Q: What is the target, and where does the binder sit?

A: It is an ABM domain-containing protein from Pseudomonadota. A 74-residue minibinder lays its first helix across a site made of helices, a strand and loops. Every structure and binding verdict here comes from computation rather than experiment.

Q: Here is the target: MPNDLVIIALVQAKPGHERALVQAQAKLVQVVREQPGCISYELHEAIDQPGRVVFFERWLDRTSWERHMRGGHMDAFRANAGPLIGAFELLQLRQVA

And the starting binder: SGRYFNFFMDRIQFISLAREVAETGDPEVARKMLEYKRKMLKLARGSPVMERKAERAVRLVRRILREGAERAAQ

In silico complex, binder last:
């Protein structure tokens, strides 16, 4: 628990691609939850901003998260959904309290 | 931007492969690492924000590789 890696990823779809991106992101969630070291993987939509989402993730360690990020499922997601992404930020965090 | 997402992904590949090189010394992994370094730098070109992040990633990778070499020599 103290060594768990927390990820917050903030994504905004390009205009007109909101539904297509969130659908791809939701399918990705199902695959990522099965990856070794994934403790939890949640996709949240902004209430008032179409195409704005937040991923909230917890991983056993940096190694497992990096392995997931290099995985074939991420290659496929990048190829199919990456072009739909307008804005992206990602935070690597440690829980303090 | 979609450019920043691709930059971020290439940077993660670069750093992650560097950790594998530090652990294994595998020249094939090192070659892939350098390929992703090149891709990351190409995407960063012309963006001060991405160039600074790329420079930090390069410094981190140098430290990772140095520490790996030191462990191998012990």
């Amino acid at each position: 628990m103290p060594n768990d890696l927390v990820i917050i990823a903030l994504v905004q779809a390009k205009p007109g691609h909101e539904r297509a991106l969130v659908q791809a992101q939701a399918k990705l969630v199902q695959v990522v939850r099965e990856q070794p070291g994934c403790i939890s993987y949640e996709l949240h939509e902004a209430i008032d901003q179409p195409g704005r989402v937040v991923f909230f993730e917890r991983w056993l360690d940096r190694t497992s998260w990096e392995r997931h990020m290099r995985g074939g499922h991420m290659d496929a997601f990048r190829a199919n959904a990456g072009p739909l992404i307008g804005a992206f930020e990602l935070l690597q965090l440690r829980q303090v309290a | 931007s979609g450019r920043y997402f691709n930059f971020f992904m290439d940077r993660i590949q670069f750093i992650s492969l560097a950790r594998e090189v530090a652990e294994t010394g595998d020249p094939e992994v090192a070659r892939k690492m350098l390929e992703y370094k090149r891709k990351m730098l190409k995407l960063a070109r012309g963006s001060p924000v991405m160039e600074r992040k790329a420079e930090r990633a390069v410094r981190l990778v140098r430290r990772i590789l140095r520490e790996g070499a030191e462990r191998a020599a012990q």

Arg19, on the binder's first helix, forms a salt bridge with target Glu66 and rests against the like-charged Arg62. Is predicted binding gained or reduced with phenylalanine in place of Arg19?

A: Greatly reduced, and no reliable pose emerges. Losing the salt bridge is a likely cause. The start remains our baseline, which changes only when a variant outranks it.

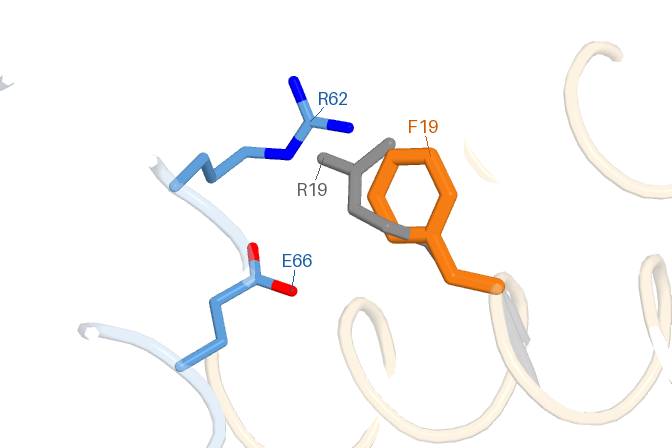
Phenylalanine (orange) in place of Arg19 (gray), overlaid on the baseline pose, with target Arg62 and Glu66 in blue. Here and below, any dashes link polar atoms that lie close in one sampled model; only those that persist from model to model count as bonds in the text.

Q: Binder Tyr4 leans on Phe88 in the target's strand. True or false: leucine in place of Tyr4 would boost predicted affinity.

A: False; it stays about level. Leucine only grazes target Phe88, while binder Phe8 picks up target Trp65, perhaps compensating.

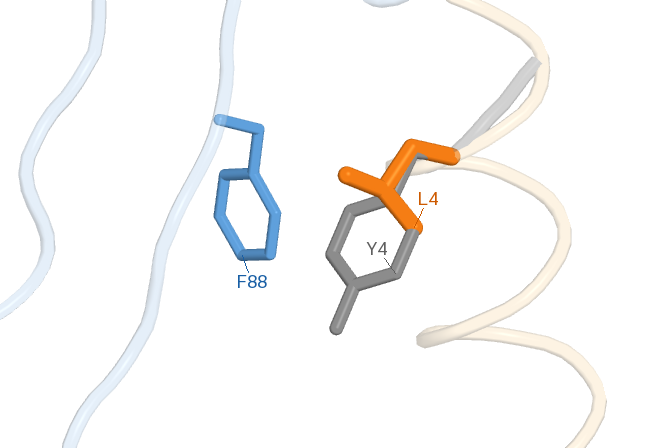
Leucine in place of Tyr4, beside target Phe88.

Q: Consider tryptophan in place of each of Gly2, Asn6 and Arg19. These make, respectively, a backbone hydrogen bond with target Ile85, hydrogen bonds with target Arg78 and the bridge to target Glu66. Would dropping this variant mean missing a better predicted binder?

A: No, drop it; computed binding falls steeply. The placement becomes uncertain. Three bulky rings may disrupt these polar contacts, but their effects can't be separated.

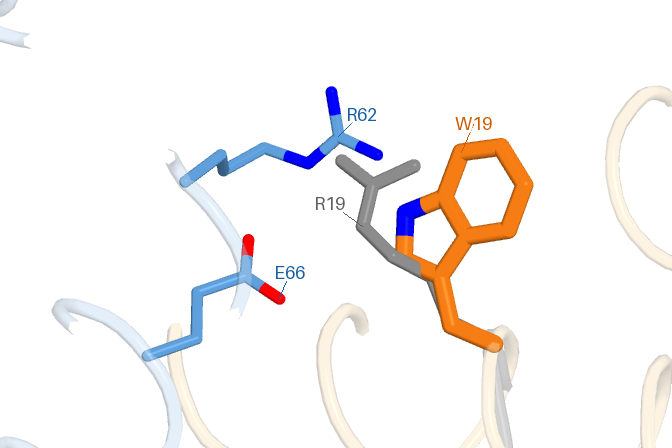
Tryptophan in place of Arg19, overlaid on the baseline pose, with target Arg62 and Glu66.

Q: Binder Phe5 nestles among target Phe77, Arg78, Gly82, Ile85 and Phe88. Should I expect valine in place of Phe5 to boost binding?

A: No, expect a large decline. The binder finds no convincing position, probably because short, branched valine cannot fill that largely hydrophobic pocket.

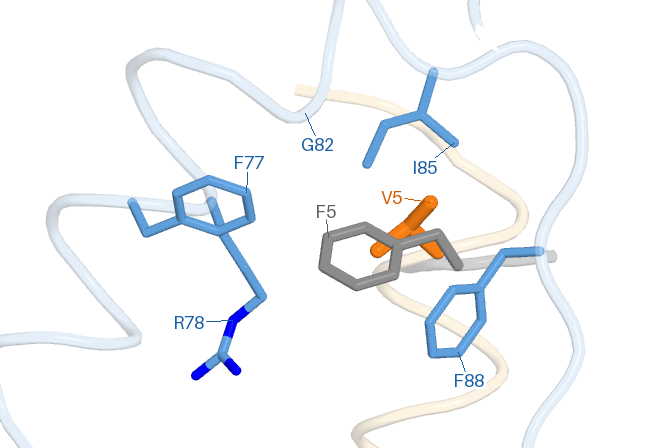
Valine in place of Phe5, with target Phe77, Arg78, Gly82, Ile85 and Phe88.

Q: Would modelled binding be better or worse with tyrosine in place of Arg19, the partner of target Glu66?

A: Much worse, apparently, with no dependable pose. Tyrosine adds a hydroxyl to the ring, but that seems no replacement for a positive charge.

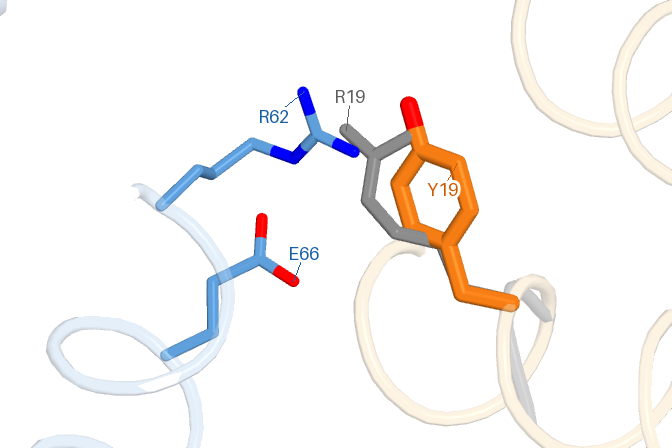
Tyrosine in place of Arg19, overlaid on the baseline pose, with target Arg62 and Glu66.

Q: Gly2 begins the binder's first helix, bonding backbone to backbone with target Ile85. Judge serine in place of Gly2: does predicted binding drop?

A: No, it climbs. Serine keeps that bond and adds hydrogen bonds to target Lys14 and the backbone of target Gly82, Pro83 and Ile85. Its small hydroxyl probably fastens this end of the helix. This variant becomes the baseline.

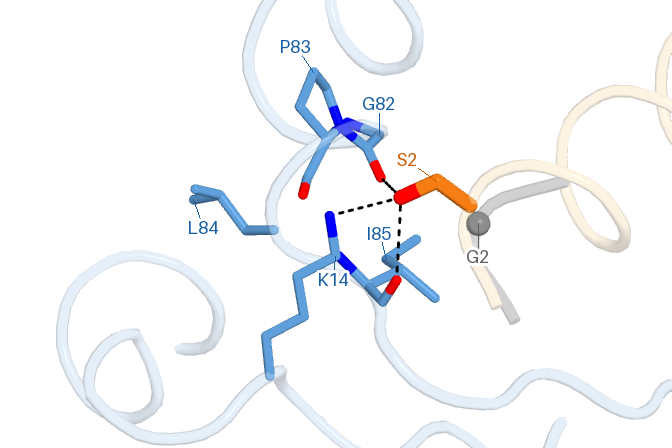
Serine in place of Gly2, with target Lys14, Gly82, Pro83, Leu84 and Ile85.

Q: Binder Gln13 lies against target Arg70. Is computed binding gained or reduced with asparagine in place of Gln13?

A: Neither; it's essentially unchanged. The shorter amide still reaches target Arg70, which may be enough, and binder Arg19 now also rests on target Glu66. The baseline keeps Gln13.

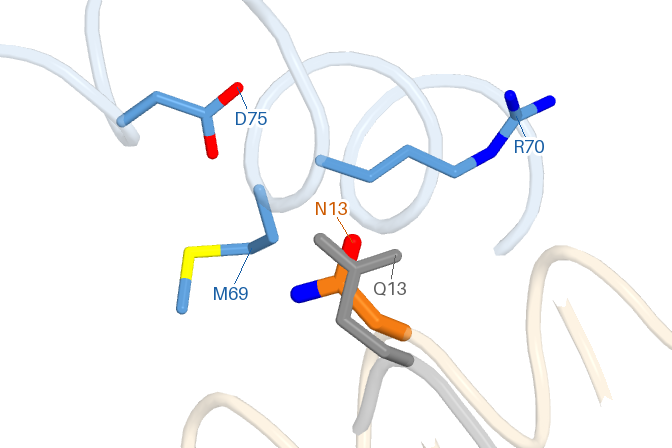
Asparagine in place of Gln13, with target Met69, Arg70 and Asp75.

Q: Binder Phe8 contacts target Phe88 and Leu90. True or false: lysine in place of Phe8 would boost predicted affinity.

A: False; it goes down sharply. Lysine still touches target Phe88 and forms a salt bridge with target Glu89, but the binder shifts. Its Ser2 loses the hydrogen bonds to target Ile85, and its Met9 leaves target Met74. The new charge pair may pull the helix out of position.

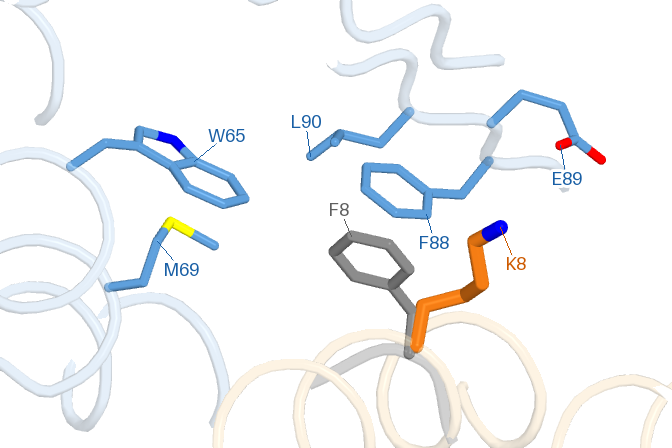
Lysine in place of Phe8, with target Trp65, Met69, Phe88, Glu89 and Leu90.

Q: Binder Leu17 rests on target Arg70. If I skip histidine in place of Leu17, do I miss a better predicted binder?

A: No, skip it; modelled binding declines. Histidine keeps the contact and adds a hydrogen bond to that arginine, so the contacts don't explain the loss.

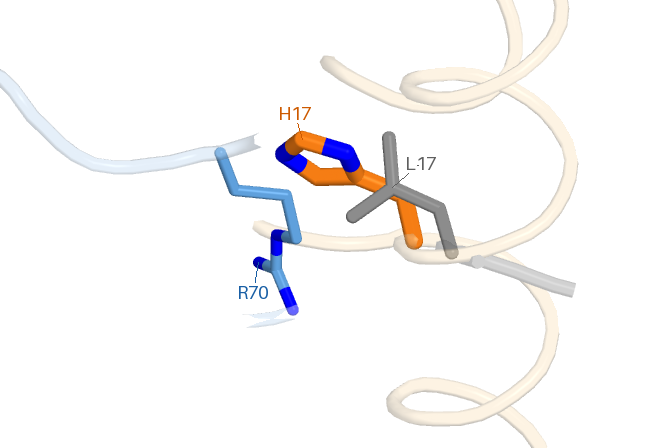
Histidine in place of Leu17, beside target Arg70.

Q: Take glycine in place of Phe8, with tryptophan in place of both Leu17 and Arg19. Between them, the old residues touch target Phe88, Leu90, Arg70, Arg62 and Glu66. Should I expect a boost?

A: No, expect a steep decline, with no trustworthy pose. Glycine removes packing and can loosen a helix, and tryptophan cannot form a salt bridge, but no single substitution can be blamed.

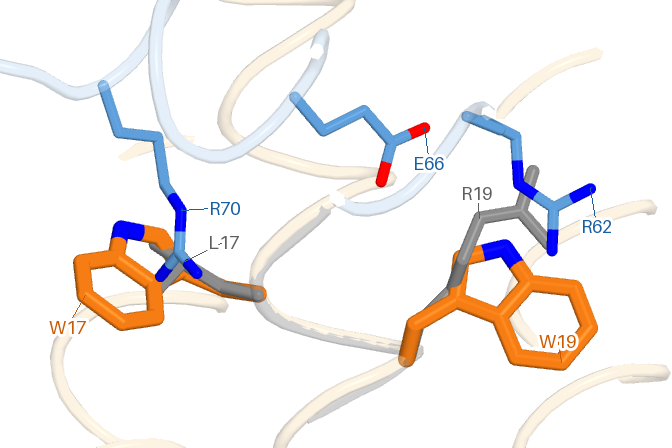
Tryptophan in place of Arg19 and Leu17, overlaid on the baseline pose, with target Arg62, Glu66 and Arg70.

Q: Is predicted binding better or worse with isoleucine in place of Phe5, which fills the pocket by target Phe77 and Phe88?

A: Far worse, and the binder's position is unresolved. As with valine, being hydrophobic seems insufficient; the pocket probably needs a ring's reach and flat shape.

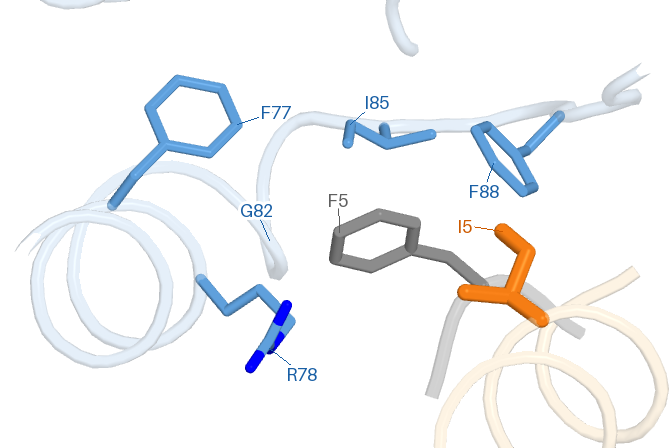
Isoleucine in place of Phe5, with target Phe77, Arg78, Gly82, Ile85 and Phe88.

Q: Judge glutamate in place of Phe8, asparagine in place of Gln13 and glycine in place of Ser16 together. The phenylalanine touches target Phe88 and Leu90, and the glutamine target Arg70. The serine meets target Glu66 and Arg70, hydrogen-bonding to the latter. Does computed binding drop?

A: No, it climbs a long way, making this the baseline. Binder Glu8 keeps target Phe88 and Asn13 keeps target Arg70, while the glycine only brushes the serine's partners. Binder Met9 trades target Met74 for Phe88, and binder Ile12 gains target Leu90. Binder Asn6 loses its packing and backbone hydrogen bond with target Arg78.

Smaller side chains may let the helix settle differently. The asparagine made little difference alone, but the credit belongs to the combination.

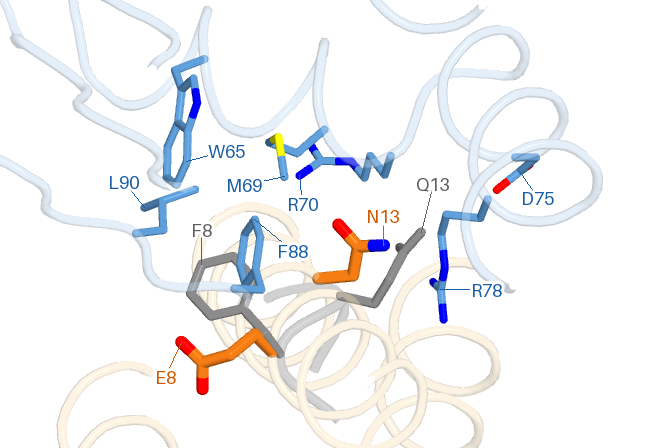
Glutamate in place of Phe8 and asparagine in place of Gln13, with target Trp65, Met69, Arg70, Asp75, Arg78, Phe88 and Leu90.

Q: Binder Phe5 occupies its pocket, Ile15 grazes target Glu66, and Tyr36, on the binder's second helix, skims target Asp75 and Arg78. Is predicted binding gained or reduced with tyrosine in place of Phe5, leucine in place of Ile15 and phenylalanine in place of Tyr36?

A: Neither; it's about the same, so the baseline stands. Tyrosine retains the pocket contacts except target Phe77, binder Tyr4 loses target Phe88, and the other two new residues remain peripheral. That fits a pocket favoring aromatic rings.

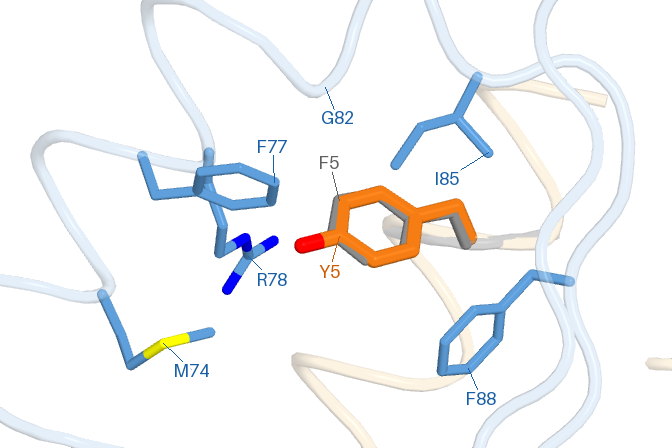
Tyrosine in place of Phe5, with target Met74, Phe77, Arg78, Gly82, Ile85 and Phe88.

Q: Binder Arg19 pairs with target Glu66 but sits near positive target Arg62. True or false: glutamate in place of Arg19 would boost modelled affinity.

A: False; it falls heavily. Glutamate bridges to target Arg62 but puts a negative charge beside target Glu66. Together with the aromatic variants, this suggests that pairing with Glu66 matters more.

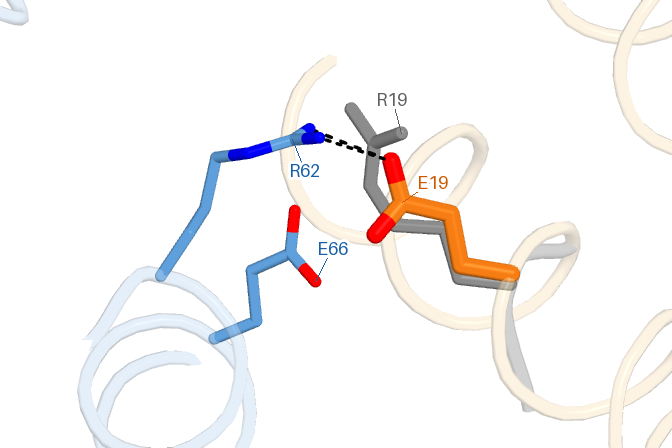
Glutamate in place of Arg19, with target Arg62 and Glu66.

Q: Binder Glu8 lies against target Phe88. Would leaving out isoleucine in place of Glu8 cost me a better predicted binder?

A: No, it should bind about the same. Isoleucine also touches target Phe88, while binder Phe5 loses target Phe77. The negative charge seems dispensable, though Glu8 stays in the baseline.

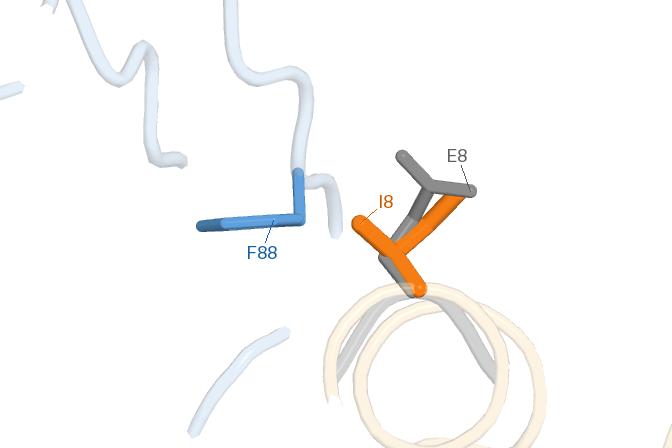
Isoleucine in place of Glu8, beside target Phe88.

Q: Should I expect a boost from glutamine in place of Leu17, which still leans on target Arg70?

A: Yes, a boost is predicted, and this becomes the baseline. Glutamine both touches and hydrogen-bonds to target Arg70. That arginine also gains a hydrogen bond with binder Gly16's backbone and contact with binder Tyr36, while binder Glu20 adds a salt bridge to target Arg67. A flexible amide may accommodate this network better than histidine's rigid ring, although their baselines differ.

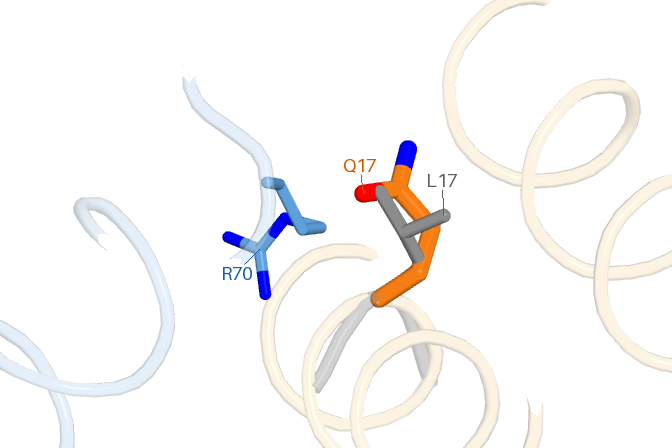
Glutamine in place of Leu17, beside target Arg70.

Q: Binder Asn13 also touches target Arg70. Is computed binding better or worse with aspartate in place of Asn13?

A: Much worse. Aspartate keeps that contact and gains a salt bridge to target Arg78. However, binder Phe5 loses target Phe77, binder Ile12 loses target Leu90, and binder Gln17 loses its hydrogen bond to target Arg70. The added charge may distort the surrounding fit.

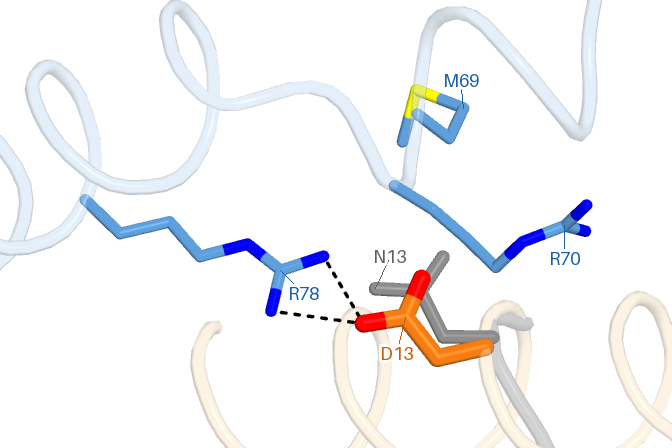
Aspartate in place of Asn13, with target Met69, Arg70 and Arg78.

Q: Which variant ranks highest overall?

A: The binder carrying Ser2, Glu8, Asn13, Gly16 and Gln17. It is predicted to bind far better than the start, with a confidently modelled interface.

Its sequence is: SSRYFNFEMDRINFIGQAREVAETGDPEVARKMLEYKRKMLKLARGSPVMERKAERAVRLVRRILREGAERAAQ

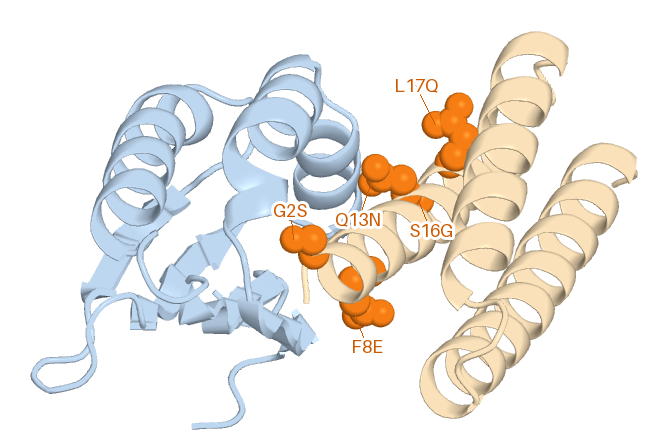
The whole final complex, with the target pale blue, the binder pale orange and side chains that differ from the start as orange spheres.

Q: What does this target want from a binder?

A: The predictions favor an aromatic ring at binder position 5, arginine at 19 facing target Glu66, serine at 2 bonding to the target's backbone and Lys14, and glutamine at 17 beside target Arg70. Glutamate at 8, asparagine at 13 and glycine at 16 are favored as a set, with isoleucine tolerated at 8. Binder Met9 and Ile12 supply hydrophobic packing, and binder Asp10 and Glu20 pair with target arginines, though no variant tests these four.

The predictions disfavor branched aliphatic residues at 5, aromatic or acidic residues at 19, histidine at 17, lysine at 8 and aspartate at 13. On this surface, a new salt bridge appears to be a poor trade when it costs existing contacts.